# Reshaping a Nanobody Interface, Side Chain by Side Chain

Our starting design was a 114-residue nanobody, modelled against a helix and neighbouring loops of its target, a dATP/dGTP diphosphohydrolase N-terminal domain-containing protein.

The target: MSTKTKMKPLPKWFNGDVYPKGGTVENIFTGEPAELNANELSMYDLIMGLTMILERTGYRSEKLMKDHRRGLDWFRRANALAYMILLD

The starting nanobody: QVQLVETGGGLVQPGGSLRLSCTASGFTYNFPWRTWYRQAPGKQRELVAVINGNGSIINYTDSVRGRFTISRDNTKNMVYLQMNSLKPEDTAVYYCNVVHSNSWGQGTQVTVSS

This is the structural model for those sequences.
């Protein structure tokens, strides 16, 4: 019974949009769904926004690259299954 | 269905200013990041600016950094691009978009010319 484990808190450095509820999101390439809690959805949103910025602007911001790496690390620890579906 | 309407373009002299506006409606998934792109004749569409839902994260392509400002008003579901110190190389059709949307509006033409 691990589907309702406690929600990992967002890290102090988190500066993205905070969602009040989780939801189901799909991998943008494969369509495979994953269910995320509110904090996982908040971090996923940040990771995807940072990915777009970094890819389109040539990876110039050290801060955004650091936040992107920290976000991926946080997410993998929070929900390894969803990480493999959505971000690997 | 996402619908995107860009307004505010026009003809200005180098050094001039314009403010573009974008309305977006029809979202079924609540991914709040908004973007401005531009496309000059014969070129690929390029990212200009991006803003997240609460405005805490903003980024610009290098060629407009310091001259353009993206902003939003979530109560009106509006996104803006203030363009200052315009140069001829800024001439393009400007489009707003929602991340992960393949739908595009008509765009708004910006022409910077003597």
């Amino acid at each position: 019974m691990s589907t309702k484990t406690k929600m990992k808190p967002l890290p102090k450095w988190f500066n993205g949009d905070v969602y009040p509820k989780g939801g189901t999101v799909e991998n943008i390439f494969t369509g495979e769904p994953a269910e995320l809690n509110a904090n996982e959805l908040s971090m996923y949103d940040l990771i995807m926004g940072l990915t777009m910025i970094l890819e389109r602007t040539g990876y110039r911001s050290e801060k955004l690259m650091k936040d992107h790496r920290r976000g991926l690390d946080w997410f993998r620890r929070a929900n390894a299954l969803a990480y493999m579906i959505l971000l690997d | 269905q996402v619908q995107l309407v860009e307004t505010g373009g026009g003809l200005v002299q180098p050094g001039g200013s314009l403010r573009l506006s974008c309305t977006a409606s029809g979202f079924t998934y609540n991914f709040p990041w908004r973007t401005w792109y531009r496309q000059a004749p014969g070129k690929q569409r390029e990212l200009v600016a991006v803003i997240n839902g609460n405005g805490s994260i903003i980024n610009y392509t290098d060629s407009v950094r310091g001259r353009f400002t993206i902003s939003r008003d979530n109560t009106k579901n509006m996104v803006y691009l203030q363009m200052n110190s315009l140069k001829p190389e800024d001439t393009a059709v400007y489009y707003c978009n929602v991340v992960h949307s393949n739908s595009w509006g008509q765009g708004t033409q910006v022409t910077v010319s003597s």

All structures and binding effects here were computed, and would need confirming by experiment. Numbering is sequential along each chain and follows no antibody scheme.

Let's begin at the helix. From the binder's CDR1, Trp33 hydrogen-bonded to target Asp45 and lay against Leu46, Gly49 and Ile53, while binder Phe31 rested on target Asp45 and Met48. Binder Val50 and Val99 met target Met52. To one side, CDR2 hydrogen-bonded to the target's Asn15–Asp17 loop; to the other, the framework reached target Arg56 and Arg60. Each round began from the best design so far, our baseline.

## 1. W33S

The W33S variant was predicted to bind far less tightly than the baseline. Serine is much too short to cover target Leu46, Gly49 and Ile53 as the tryptophan had while bonding to Asp45. That probably explains why no reliable binding arrangement emerged, and Trp33 stayed.

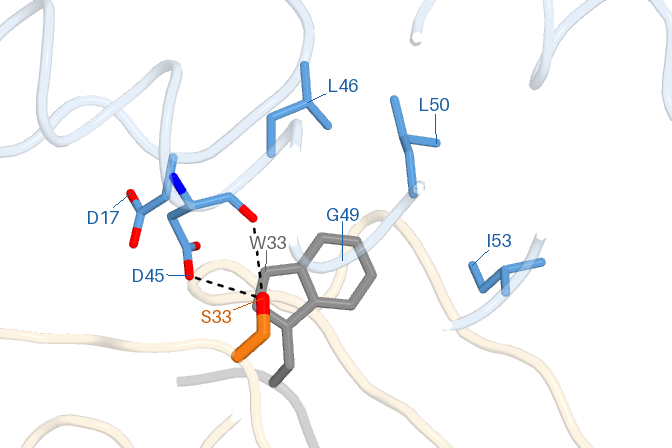
W33S near target Asp45, Leu46, Gly49 and Ile53, with the old side chain gray, the new one orange and target residues blue. Here and below, any dashes link polar atoms that lie close in one sampled model; the text follows the consensus of the predictions, so the two can differ.

## 2. F31H+H100V

With F31H+H100V, the expected affinity decreased, and the pair was dropped. In CDR1, Phe31 had lain against target Asp45 and Met48, whereas the more polar histidine only grazed Asp17 and Tyr19. In CDR3, valine lost His100's faint touch on target Met48. Both replacements withdrew from that methionine, so either could have been responsible.

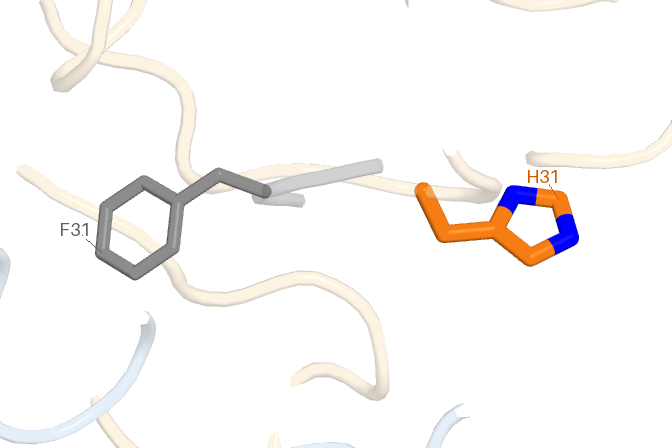
F31H, with the old binder laid onto the new pose and no target residue near enough to draw.

## 3. N30F+N52D

Owing to N30F+N52D, the modelled complex weakened greatly. Binder position 30 traded a backbone hydrogen bond to target Tyr19 for packing against Tyr19 and Leu41. In CDR2, Asp52 put a negative charge beside target Asp17, which the neutral asparagine had merely brushed. Repulsion was a plausible cause, although neither replacement was tried alone. Neither was kept.

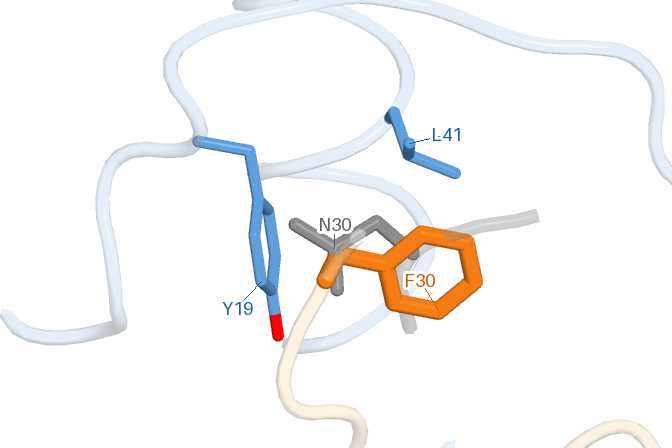
N30F beside target Tyr19 and Leu41, with the old binder laid onto the new pose.

## 4. W33E

Relative to the baseline, W33E made the predicted interaction far weaker, leaving no trustworthy pose. Think of what surrounded the binder's tryptophan: a largely nonpolar stretch of target helix and the acidic Asp45. Glutamate offered neither a broad ring nor a hydrogen-bond donor, and its charge probably suited the site poorly. The baseline stood.

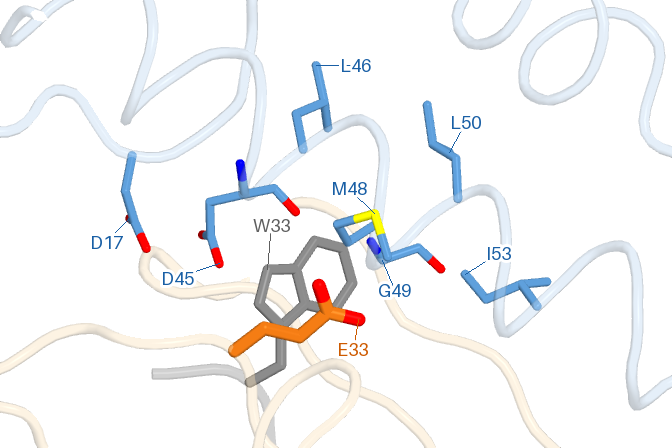
W33E among target Asp45, Leu46, Met48, Gly49 and Ile53.

## 5. I57S+V99Y

The I57S+V99Y variant was expected to bind much less tightly, and was set aside. In CDR2, serine gave up Ile57's packing against target Asn15. In CDR3, the bulky Tyr99 lay on target Met48, whereas valine had met Met52. The whole binder shifted, and its Trp33 lost contact with target Leu46. Lost packing, added bulk or both may have done the damage.

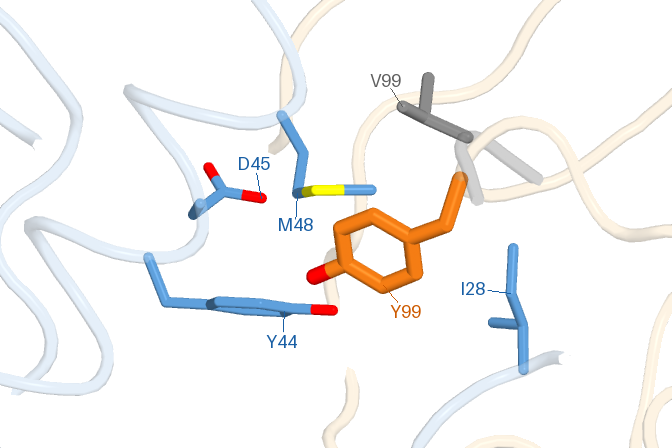
V99Y near target Ile28, Tyr44, Asp45 and Met48, with the old binder superimposed on the new pose.

## 6. T35N

With T35N, the predicted affinity stayed about where it was. Threonine and asparagine alike only skimmed target Met52, so this CDR1 position apparently had little at stake. Binder His100 gained packing and a hydrogen bond at target Met48, but without a clear benefit, and Thr35 remained.

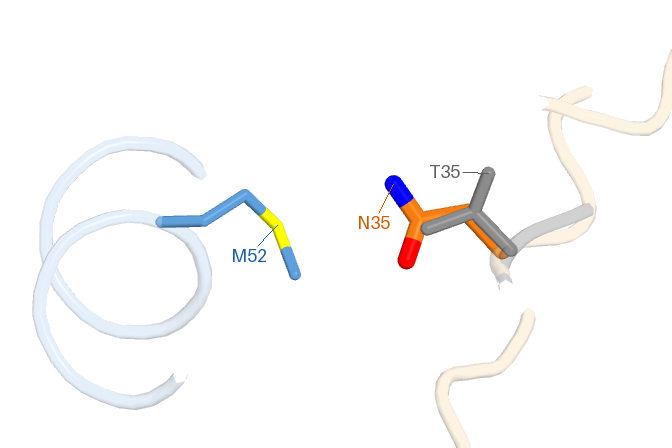
T35N beside target Met52.

## 7. N59Q

After N59Q, the modelled complex held together about as before. The longer glutamine in CDR2 kept asparagine's contact with target Ile53 and also reached target Tyr59. Other contacts formed too, but the salt bridge from binder Asp62 to target Arg60 disappeared. Gains and losses may have cancelled, and the baseline was unchanged.

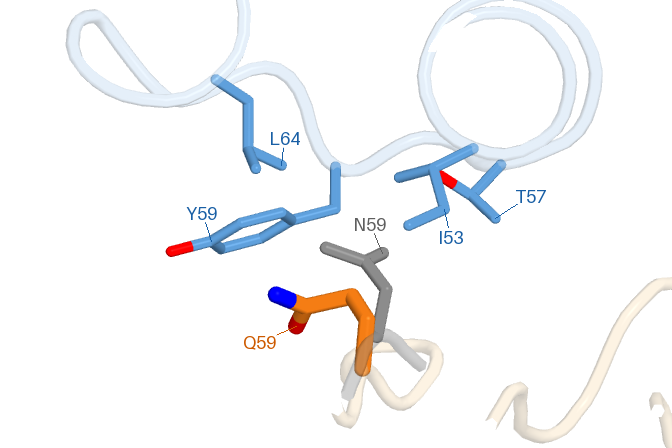
N59Q with target Ile53, Thr57, Tyr59 and Leu64.

## 8. Y29S

Compared with the baseline, Y29S made the computed interaction stronger, and it was carried forward. The local contacts did not explain why: Tyr29 in CDR1 had hardly reached target Leu41, and serine made no lasting contact at all.

Elsewhere, binder Leu47, Asn52 and His100 settled against target Met52, Asp17 and Met48, respectively, while binder Phe31 came off target Asp45 and binder Trp33 off target Ile53. Perhaps removing a large peripheral ring let the interface settle differently.

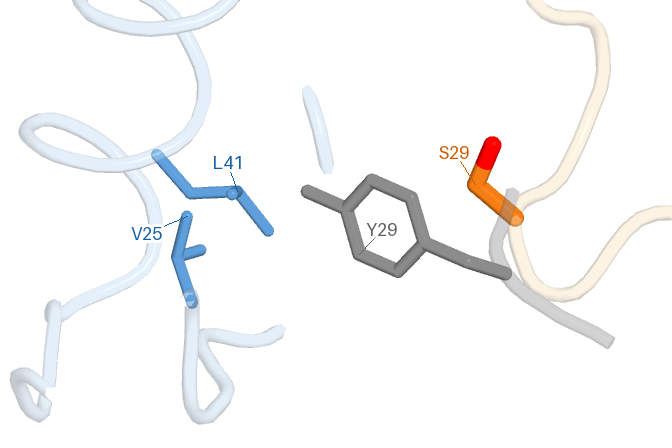
Y29S near target Val25 and Leu41.

## 9. N54S

The N54S variant was predicted to bind about as well as the new baseline. Like asparagine, serine in this CDR2 position hydrogen-bonded to target Asp17 through both backbone and side chain, though binder Asn52 lost its packing there. Either small polar residue seemed to serve, and Asn54 stayed.

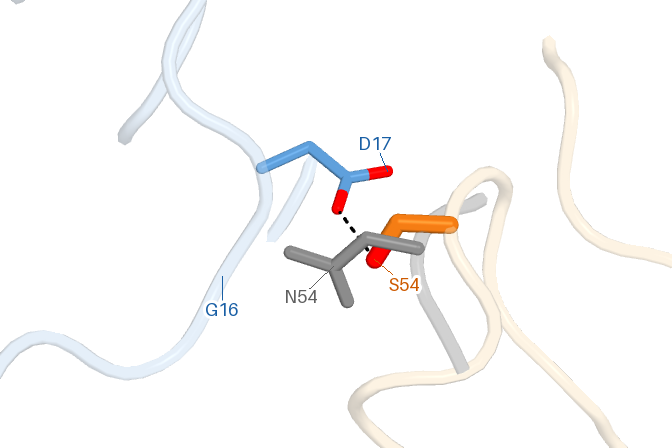
N54S beside target Gly16 and Asp17.

## 10. W33F+G53S

With W33F+G53S, the expected affinity fell sharply, and no convincing pose remained. Phenylalanine is aromatic, but lacks the ring NH that tryptophan had offered target Asp45. Serine added a side chain where binder Gly53 had bonded to target Asp17 through its backbone. Earlier rounds cast suspicion on losing Trp33, but G53S could have contributed. Both were discarded.

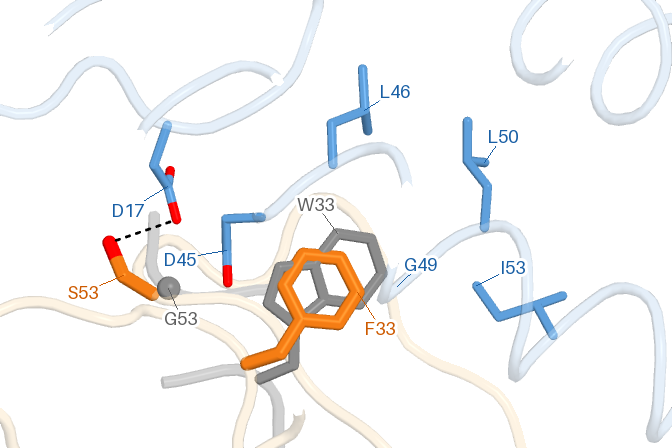
W33F+G53S with target Asp17, Asp45, Leu46, Gly49 and Ile53.

## 11. F31R+I57M

Following F31R+I57M, the modelled complex remained about as stable as before. Binder Phe31 had no persistent contact in this baseline, whereas arginine formed a salt bridge with target Asp17. Binder Met57 kept isoleucine's contact with target Asn15 and extended to Leu46. However, binder Gly53 lost its backbone hydrogen bond to target Asp17, possibly offsetting the gains. The pair was not adopted.

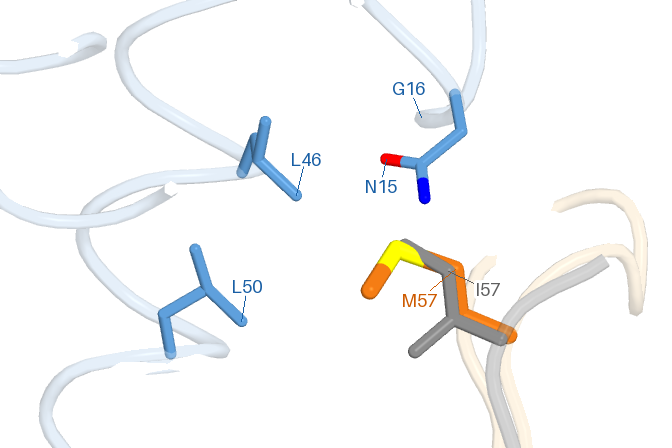
I57M among target Asn15, Gly16, Leu46 and Leu50.

## 12. H100Y

Relative to the baseline, H100Y made the predicted interaction stronger. Histidine in CDR3 had simply rested on target Met48. Tyrosine kept that contact, reached target Ile28 and hydrogen-bonded to the Met48 backbone, while binder Phe31 also gained packing on that methionine. A larger ring tipped with a hydroxyl plausibly suited a nonpolar patch with an accessible backbone group. Tyr100 joined Ser29 in the baseline.

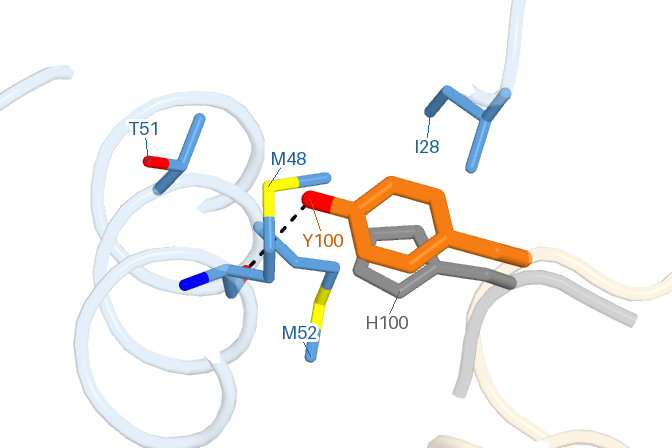
H100Y with target Ile28, Met48, Thr51 and Met52.

## 13. F31Y+S56Y

The F31Y+S56Y variant was expected to bind less tightly than that baseline, and went no further. By now binder Phe31 lay against target Tyr44, Asp45 and Met48; tyrosine left that patch and only brushed Asp17. In CDR2, Tyr56 lost serine's hydrogen bond to the backbone of target Asn15. Either loss could have mattered.

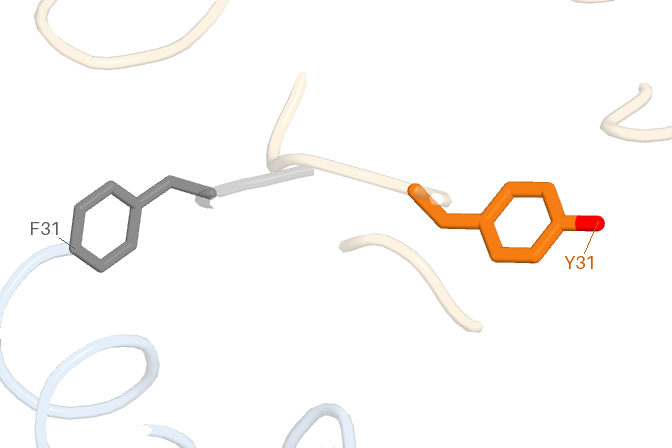
F31Y, with the old binder overlaid on the new pose and no target residue close enough to show.

## 14. F31I

With F31I, the computed affinity essentially stayed put. Isoleucine preserved the packing against target Tyr44 and Met48, though not Asp45, and binder Asn30 picked up target Val25. So an aromatic ring appeared dispensable here when another hydrophobic side chain took its place. Phe31 was retained.

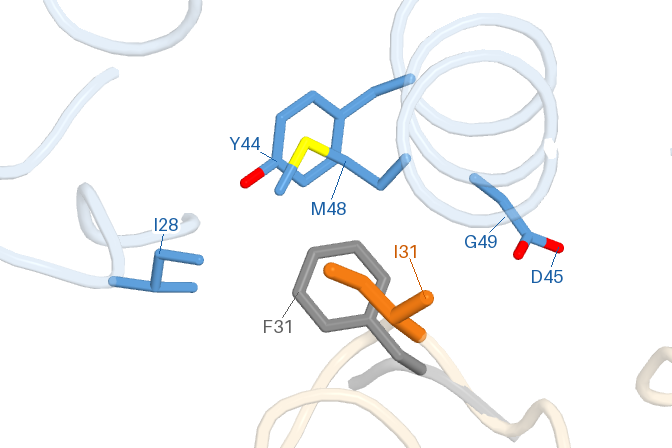
F31I near target Tyr44, Asp45 and Met48.

## 15. V50Q

Owing to V50Q, the predicted complex weakened severely, with no dependable pose to inspect. Val50 in CDR2 had fitted against target Met52 and Ile53. Glutamine is longer and polar, and probably could neither fit that nonpolar spot nor satisfy its amide there. Valine stayed.

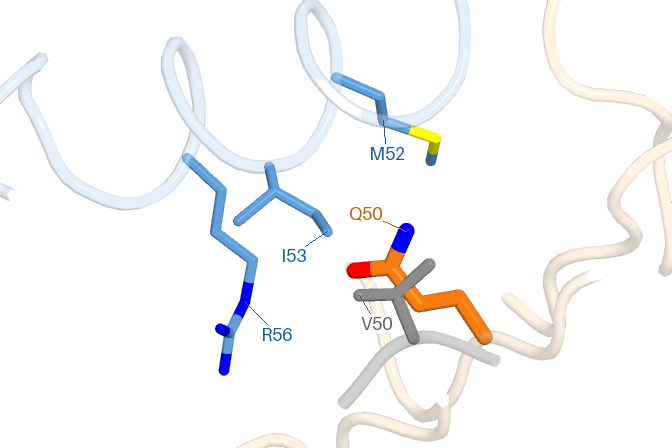
V50Q beside target Met52, Ile53 and Arg56.

## 16. N30I+G53R

Against the baseline, N30I+G53R made the modelled interaction stronger, and both replacements were kept. Binder Asn30 had only glancing contacts, including target Tyr19 and Val25, and isoleucine held none consistently. Binder Gly53 by then scarcely met target Asp17, whereas arginine formed a salt bridge with it and lay against both Asp17 and Tyr19. Binder Asn54 also gained a hydrogen bond to that aspartate. Charge pairing offered a natural explanation, but no variant separated the two replacements.

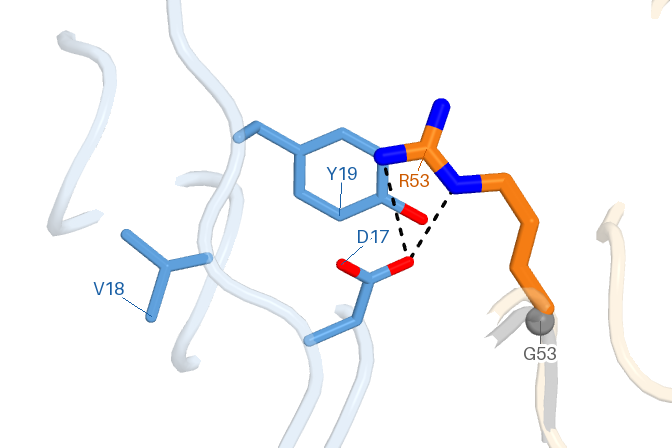
G53R with target Asp17, Val18 and Tyr19.

## The resulting design and what this target wants

The best design carried Y29S+N30I+G53R+H100Y. It was predicted to bind far better than the starting nanobody, with a confidently modelled interface.

Its sequence: QVQLVETGGGLVQPGGSLRLSCTASGFTSIFPWRTWYRQAPGKQRELVAVINRNGSIINYTDSVRGRFTISRDNTKNMVYLQMNSLKPEDTAVYYCNVVYSNSWGQGTQVTVSS

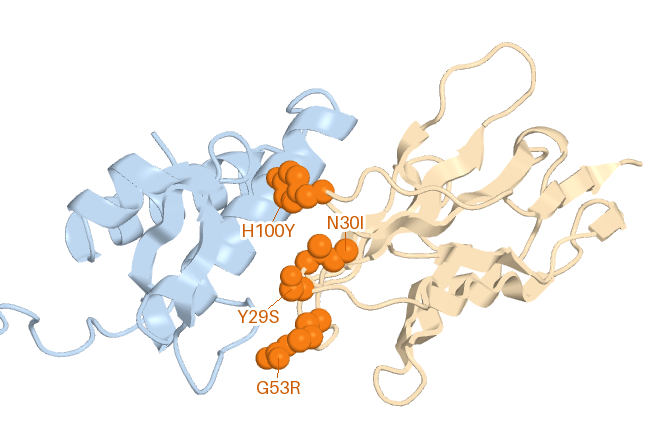
The whole final complex, with the target pale blue, the binder pale orange and side chains that differ from the start as orange spheres.

So what should we take away? Against the target helix, the predictions favored binder Trp33, a broad ring that could also hydrogen-bond to target Asp45, and a compact hydrophobic Val50 facing target Met52 and Ile53. Around target Met48, they favored tyrosine at binder position 100 and accepted phenylalanine or isoleucine at 31.

At the target's Asp17 loop, they favored a small hydrogen-bond donor at binder position 54 and, in company with Ile30, a positive arginine at 53. At peripheral binder position 29, serine was preferred to tyrosine.

Above all, the predictions argued against polar replacements for the binder's Trp33 or Val50. More tentatively, because these came in pairs, they discouraged an acid at binder position 52, histidine or tyrosine at 31, tyrosine at 56 or 99, and shortening Ile57 to serine.